Designing a nanobody against a Bacillota cupin protein

The target is a cupin domain-containing protein from Bacillota, and the sequence used here may be a single domain of it. The site spans strands and loops, where charged side chains lie among hydrophobic ones.

Target sequence: MVKRPEDMRKESIHELKGGRGTIELEHFFEEEDFCGKGRLYGISIIHPGDSIGMHRHEGEQEAYFILEGEAHYNDNGREVQLNPGDFTLCRDGESHAIANQGDTDLKYVAMIMYT

Starting nanobody: EVQLVESGGGLVQPGGSLRLSCAASGRTDSIFYMAWYRQAPGKGRELVAGIFDNGNTNYADSVKGRFTISRDNAKNTLYLQMNSLRPEDTAVYYCAALYAVQAGRSYSDEKDNVYWGQGTLVTVSS

Folding the sequences together gives this model.
């Protein structure tokens, strides 16, 4: 299967996890593509001033890979800035949040795997 | 489900102090993060302070050094000590309780892991 950007399913989520503004998702996988092993694989876009609120994963883990922009990332209560090429893993039982405090769009690959 | 009841809001002069309380009842043993949010007139709701189940805290830059969040696990009560209050702190303050996201749900279905109280009004004015 080859999927072009225009063929990816787009989704807008308002105030995700109590965050600010609207998160745009571009899904690589649909439910059947996960083979029961996950529930998210795609690109997440966070506009300037917007965010995903604090959340903890259970029975799963979430990884980010930063493509564009700067992220203000909360890793289990510790704040850290991320730049393009940086990778994060929020493991099962861990918590994280991500915000765009910059002036350009933040884009990253997001993936959730079941554990 | 959890029920959250805020109290302690009121009218206070600039430079004054208030202590907000949020009593939690129901299913409280699975909450990993509790927080205070606020919403000023004409503005969006913003995080003020949060506390994790391990005791770690985080604060908005605008309140660091003036506000202290704490939690009494025996009473299932969240507190916000607000000192050196300013007119810009005027808002409705909301208690929030957060549950972990669960495997097997679609990503869009995860928006409702946050439970809110009814809010308590804080007015900072001469």
């Amino acid at each position: 299967m080859v999927k072009r950007p225009e063929d990816m399913r787009k989704e807008s989520i308002h105030e995700l996890k109590g965050g600010r503004g609207t998160i745009e998702l571009e899904h690589f996988f649909e439910e059947e593509d996960f083979c029961g092993k996950g529930r998210l694989y795609g690109i997440s876009i966070i506009h300037p001033g917007d965010s995903i609120g604090m959340h903890r994963h259970e029975g799963e883990q979430e990884a980010y890979f930063i493509l564009e922009g700067e992220a203000h990332y909360n890793d289990n209560g510790r704040e850290v800035q991320l730049n393009p090429g940086d990778f994060t893993l929020c493991r099962d039982g861990e918590s994280h949040a991500i915000a765009n405090q910059g002036d350009t769009d933040l884009k990253y690959v997001a993936m959730i795997m079941y554990t | 489900e959890v029920q959250l009841v805020e109290s302690g809001g009121g009218l206070v002069q600039p430079g004054g102090s208030l202590r907000l309380s949020c009593a939690a009842s129901g299913r409280t043993d699975s909450i990993f993060y509790m927080a205070w949010y606020r919403q000023a007139p004409g503005k969006g709701r913003e995080l003020v302070a949060g506390i994790f189940d391990n005791g770690n805290t985080n604060y908005a830059d605008s309140v660091k050094g003036r506000f202290t969040i704490s939690r009494d696990n025996a009473k299932n009560t969240l507190y916000l000590q607000m000192n050196s209050l300013r007119p810009e702190d005027t808002a409705v303050y909301y208690c929030a309780a957060l549950y972990a996201v669960q495997a097997g749900r679609s990503y869009s279905d995860e928006k409702d892991n946050v439970y809110w109280g009814q809010g308590t009004l804080v007015t900072v004015s001469s």

Every structure and binding outcome here is a computed prediction, and none has been measured. Residues are numbered sequentially along each chain, not by an antibody scheme.

At the start, the binder's F32, Y33 and F52 gather around target M54, and its D53 forms a salt bridge with target R56. CDR3 runs along target H55 to E58, then reaches target K17, R39 and a hydrophobic patch around I13. Each candidate makes one or more swaps in the template, meaning the best binder so far.

Q: Does V101F/Q102S help or hurt?

A: It hurts predicted binding. In CDR3, binder V101 rests against target K17, H55 and H57 and makes backbone hydrogen bonds with R56 and E58, while binder Q102 hydrogen-bonds to that same E58. The candidate cannot be placed reliably. Phenylalanine may be too bulky here, but neither swap is isolated.

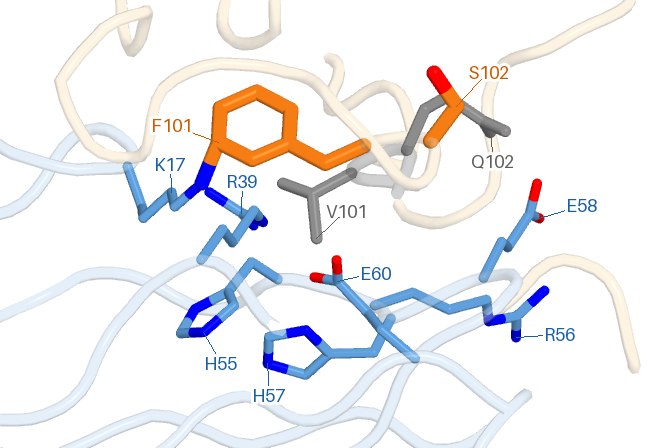
V101F/Q102S near target K17 and H55 to E58, with old side chains gray, new ones orange and target residues blue. Here and below, any dashes link polar atoms that lie close in one sampled model; the discussion ignores those that don't recur across predictions.

Q: Any binding penalty from Q102K?

A: None is predicted, and no bonus either. Lysine turns the hydrogen bond with target E58 into a salt bridge. Elsewhere, binder F52 gains contact with target N76, and binder S108 loses its hydrogen bond to target E11. Pairing the charges brings no net gain, so the template stays.

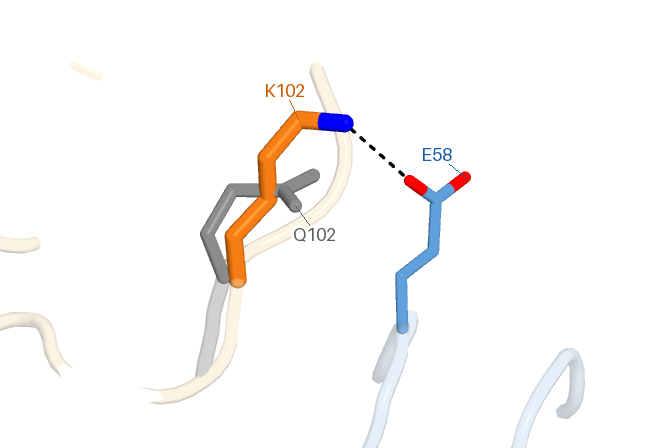
Q102K beside target E58.

Q: Is L98I/S108A an improvement over the template?

A: No, it's a predicted step backward. In the template's CDR3, L98 touches target M54 and S108 hydrogen-bonds to target E11. Isoleucine branches closer to the backbone and alanine lacks a hydroxyl, so either could matter, but the candidate's pose is uncertain.

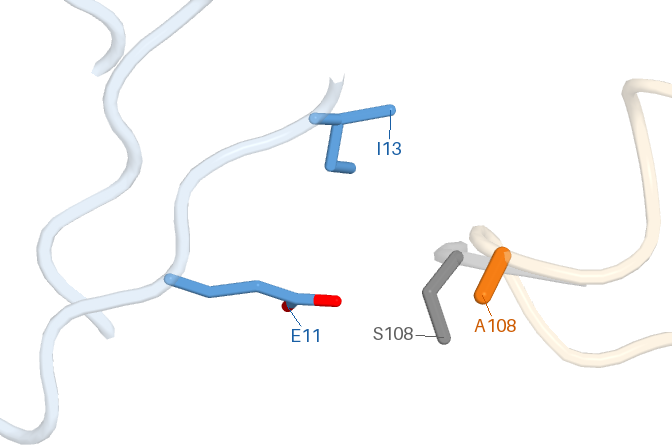
S108A near target E11 and I13.

Q: Does Q102S/R105A/K111E leave binding unchanged?

A: No, predicted binding goes down. Of these CDR3 residues, Q102 hydrogen-bonds to target E58, R105 has a backbone hydrogen bond with target R39, and K111 has no steady partner. The swaps make the loop more negative, but without a dependable pose the cause stays open.

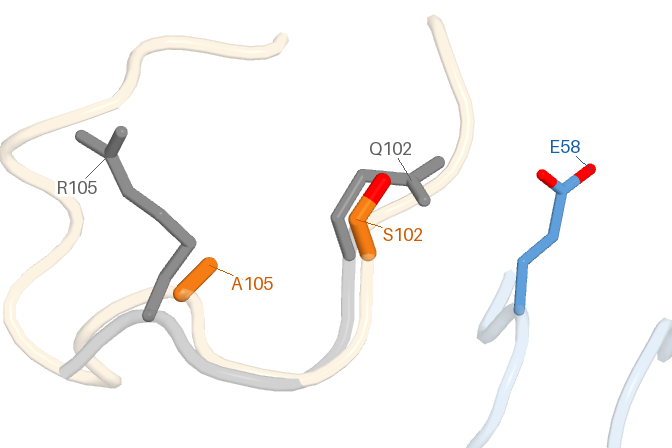
Q102S/R105A with target E58.

Q: Which label fits L98F: beneficial, detrimental or neutral?

A: Beneficial, as modelled. Leucine sits against target M54, whereas phenylalanine only grazes M54 and K17, so the contacts do not explain the gain. The ring may support the base of CDR3. L98F joins the template.

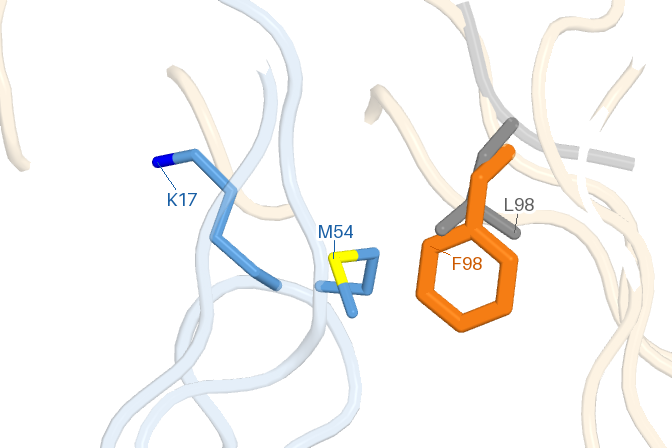
L98F with target K17 and M54.

Q: Can you tell me whether F52W damages the interface?

A: Binding is predicted to hold. In CDR2, phenylalanine lies against target M54, N76, G77 and S95. Tryptophan keeps the M54 and G77 contacts and hydrogen-bonds to S95, while binder K64 loses a salt bridge with target E79. Either ring seems acceptable, and F52 stays.

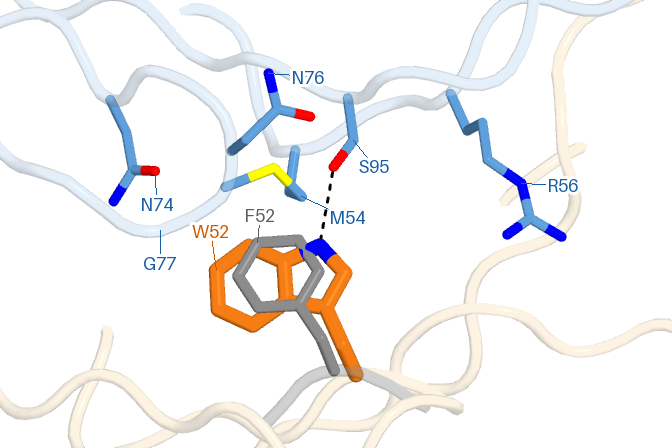
F52W among target M54, N76, G77 and S95.

Q: Does E110Y help or hurt?

A: It hurts, by prediction. This CDR3 glutamate forms salt bridges with target K17 and R39, although it lies near the like-charged E60. Tyrosine instead leans on target I13, L16 and K17, and binder V101 loses touch with target H57. In this template, the added packing apparently does not repay the lost charge pairing.

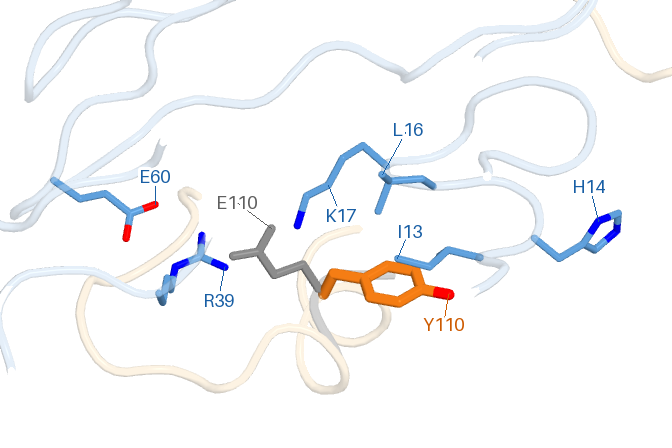
E110Y near target I13, L16, K17, R39 and E60.

Q: Any binding penalty from A100L/S108G?

A: Yes, a large predicted penalty. In CDR3, A100 fits against target R56 and E58, while S108 bonds to target E11 and touches I13. No trustworthy pose emerges. Leucine may crowd its neighbours, or glycine may loosen the loop while giving up the hydrogen bond.

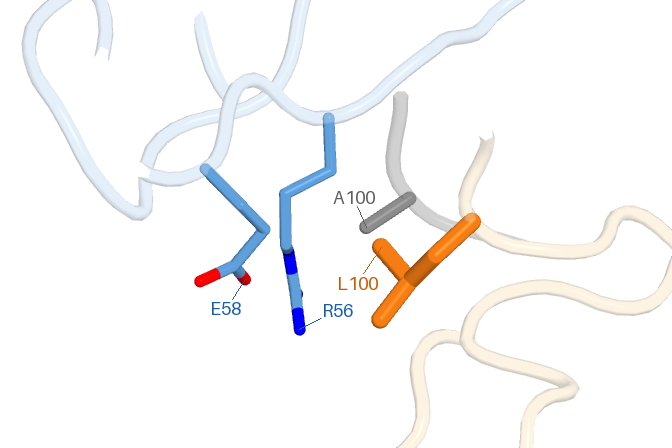
A100L beside target R56 and E58.

Q: Is F32V/S108T an improvement over the template?

A: No, it's a long step backward in the prediction. The CDR1 ring of F32 covers target M54, H55 and R56, a span that valine probably cannot match. Threonine keeps a hydroxyl but adds bulk where serine meets target E11 and I13. The new contacts are uncertain, and the two effects cannot be separated.

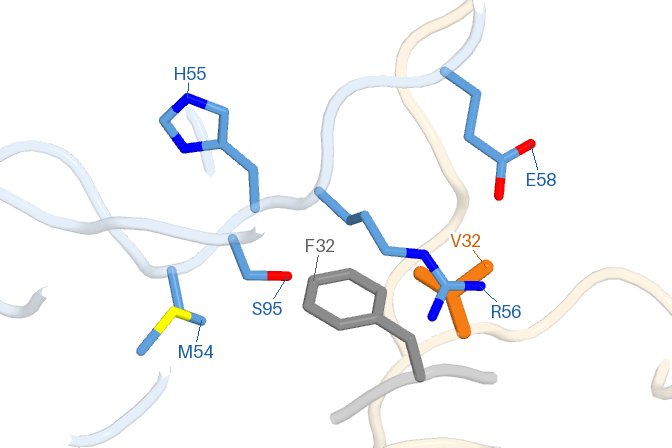
F32V near target M54, H55 and R56.

Q: Does N54D/V101L leave binding unchanged?

A: Yes, predicted binding is about the same. Binder position 54, in CDR2, has no steady contact before or after. Leucine at 101 loses target H57 but keeps K17, H55 and the backbone bonds to R56 and E58, suggesting room for a slightly larger aliphatic side chain. Neither swap is kept.

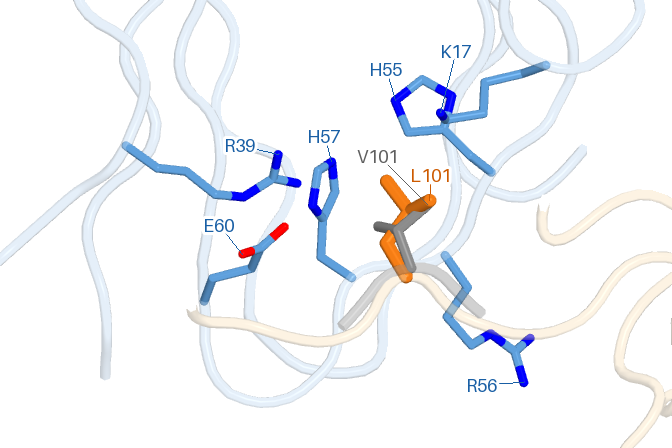
V101L near target K17, H55, R56 and H57.

Q: Is Q102Y/A103F beneficial, detrimental or neutral?

A: Detrimental, as computed. Binder Q102 hydrogen-bonds to target E58, and binder A103 pairs with the E58 backbone while nestling against target G59 and Y114. Two aromatic rings may overfill this stretch, though the candidate has no reliable pose to confirm it.

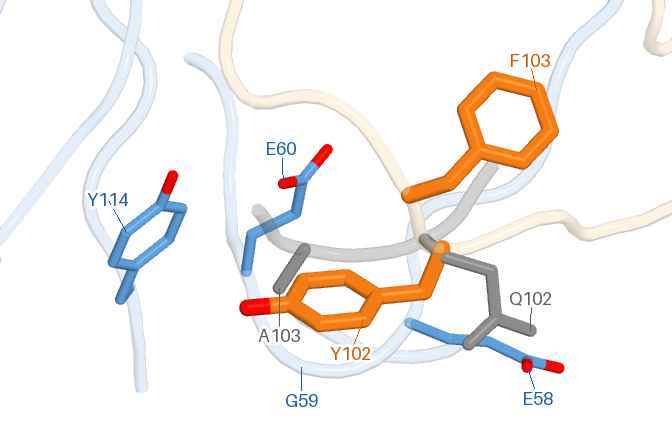
Q102Y/A103F laid onto the template's pose, near target E58, G59, E60 and Y114.

Q: Does F32V/Y59R/S108N damage the interface?

A: Yes, binding is expected to suffer badly. The swaps remove the ring lying over target M54 to R56, replace a CDR2 tyrosine that only brushes target E79, and alter the serine bonded to target E11. The pose is unresolved. Both F32V candidates fare very poorly, but both also change binder S108.

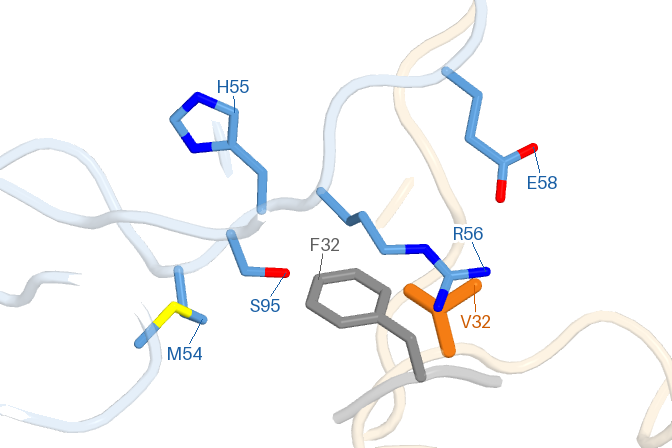
F32V with target M54, H55, R56, E58 and S95.

Q: Does Q102H help or hurt?

A: Neither, in the prediction. Histidine rests on target E58 without glutamine's hydrogen bond, and binder A103 gains a backbone hydrogen bond with target E60. Together with Q102K, this suggests that position 102 is fairly tolerant.

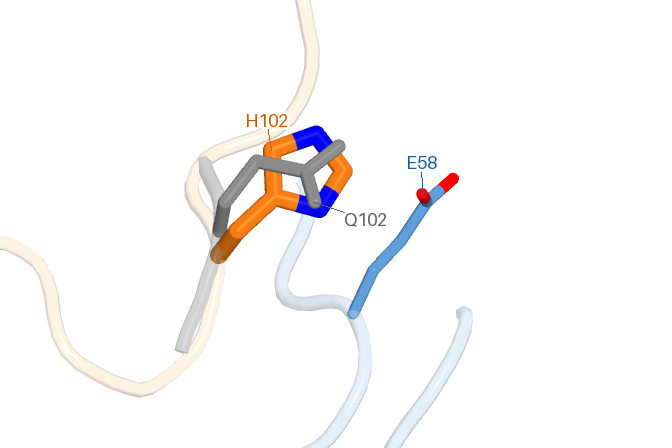
Q102H beside target E58.

Q: Any binding penalty from R105W?

A: None is computed, nor any bonus. The backbone hydrogen bond with target R39 gives way to a glancing contact. Binder K64, V101 and Y107 also lose contacts with target E79, H55 and I112, respectively. The contacts do not explain why these losses cost so little.

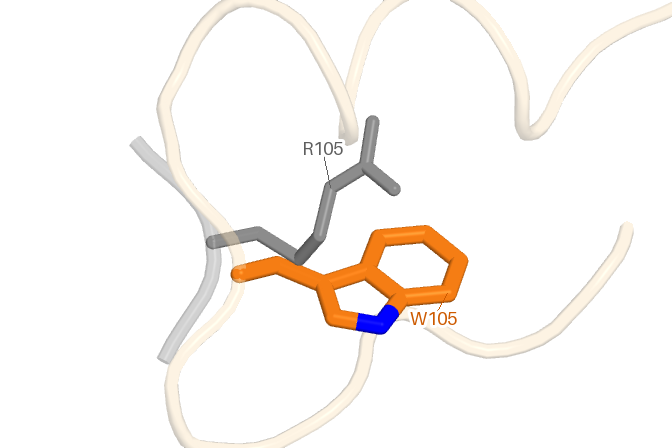
R105W, with no target residue close enough to draw.

Q: Is N58D/Y107H/E110D an improvement over the template?

A: No, it's predicted to be on par. In CDR2, D58 replaces faint contacts with a hydrogen bond to target N74. In CDR3, Y107 covers target I13, L16, L25, L40 and I112, of which histidine keeps only I13. Binder D110 retains the salt bridge to target K17 but not R39. Gains and losses may cancel, and the template still carries only L98F.

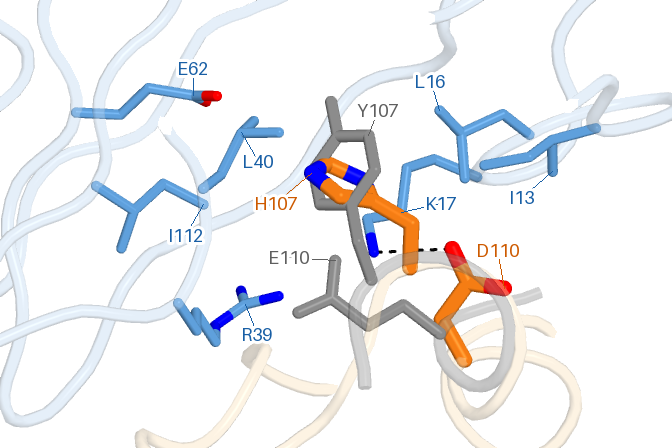
Y107H/E110D near target I13, L16, K17, R39 and L40.

Q: Does A100P/A103P leave binding unchanged?

A: No, predicted binding goes up sharply. Binder P100 keeps alanine's contacts with target R56 and E58. Binder P103, lacking a backbone NH, loses the bond to target E58 but touches E60 as well as G59 and Y114. Binder Q102 also loses its hydrogen bond. Proline restricts the backbone, so the pair may hold CDR3 in a shape that fits. Both swaps enter the template and share the credit.

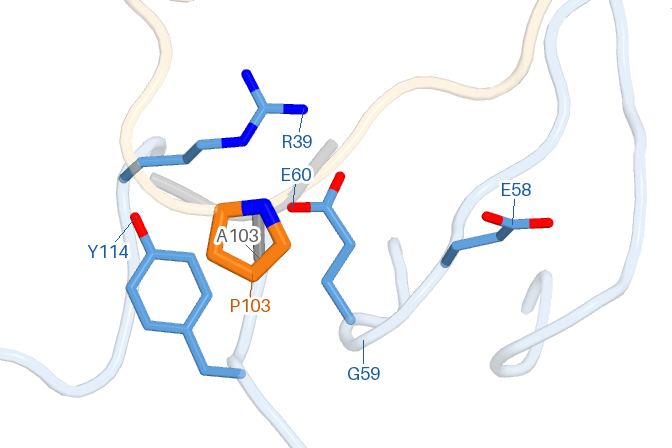
A103P near target E58, G59, E60 and Y114.

Q: Which label fits N113D: beneficial, detrimental or neutral?

A: Neutral, as modelled. This CDR3 asparagine just skims target K17, and aspartate finds no steady partner despite its complementary charge. Binder Q102 regains its bond to target E58, while binder P103 loses target E60. The template stays.

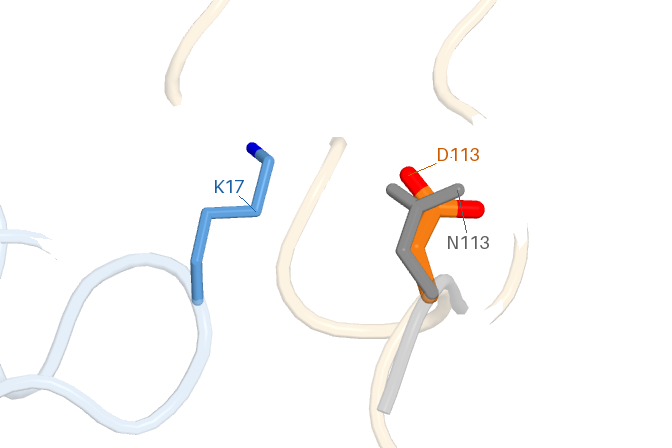
N113D with target K17.

Q: Does V101I/E110W/N113D damage the interface?

A: No, it is expected to benefit binding. Binder I101 keeps target K17, H55 and the backbone bond to R56, but loses H57 and the bond to E58. Binder E110, which in this template merely touches target K17, becomes a tryptophan that hydrogen-bonds to target E11 and covers I13, L25 and L40. Binder D113 now forms a salt bridge with target K17.

Elsewhere, binder P103 shifts from target G59, E60 and Y114 to E58, and binder R105 settles against target R39, near the like-charged K17. Unlike E110Y, this combination may succeed because the ring fills the hydrophobic patch while another acid serves K17. All three swaps are kept.

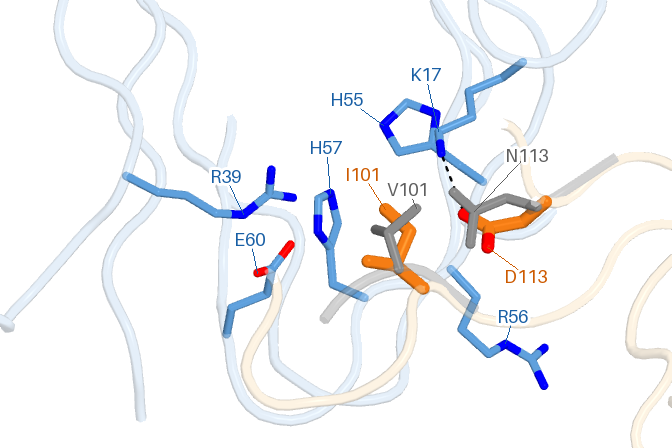
V101I/N113D near target K17, H55, R56 and H57.

The best design overall carries L98F/A100P/V101I/A103P/E110W/N113D. It is predicted to bind far better than the start, with a confidently modelled interface.

Final nanobody: EVQLVESGGGLVQPGGSLRLSCAASGRTDSIFYMAWYRQAPGKGRELVAGIFDNGNTNYADSVKGRFTISRDNAKNTLYLQMNSLRPEDTAVYYCAAFYPIQPGRSYSDWKDDVYWGQGTLVTVSS

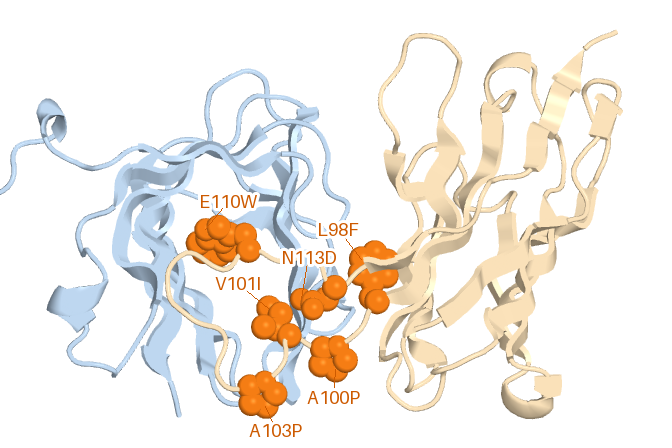
The whole final complex, with the target pale blue, the binder pale orange and side chains that differ from the start as orange spheres.

The predictions favor a binder that keeps aromatic F32, Y33 and F52 around target M54, with its D53 paired to target R56. In CDR3 they favor phenylalanine at 98, and prolines at 100 and 103 flanking an aliphatic residue at 101 whose backbone bonds to target R56. They also favor an acid near target K17 and a large ring on target I13, L25 and L40. Binder D113 and W110 fill those roles in the final design, where binder Y107 has moved to hydrogen-bond with target R9, F29 and E30.

Binder position 102 tolerates lysine or histidine, and 52 and 105 tolerate tryptophan, all without predicted gain. The predictions discourage removing the salt bridge to target K17 without a replacement. They also caution against phenylalanine at binder 101 or 103, leucine at 100, shrinking F32 and replacing S108, although each of these warnings rests on swaps made in combination.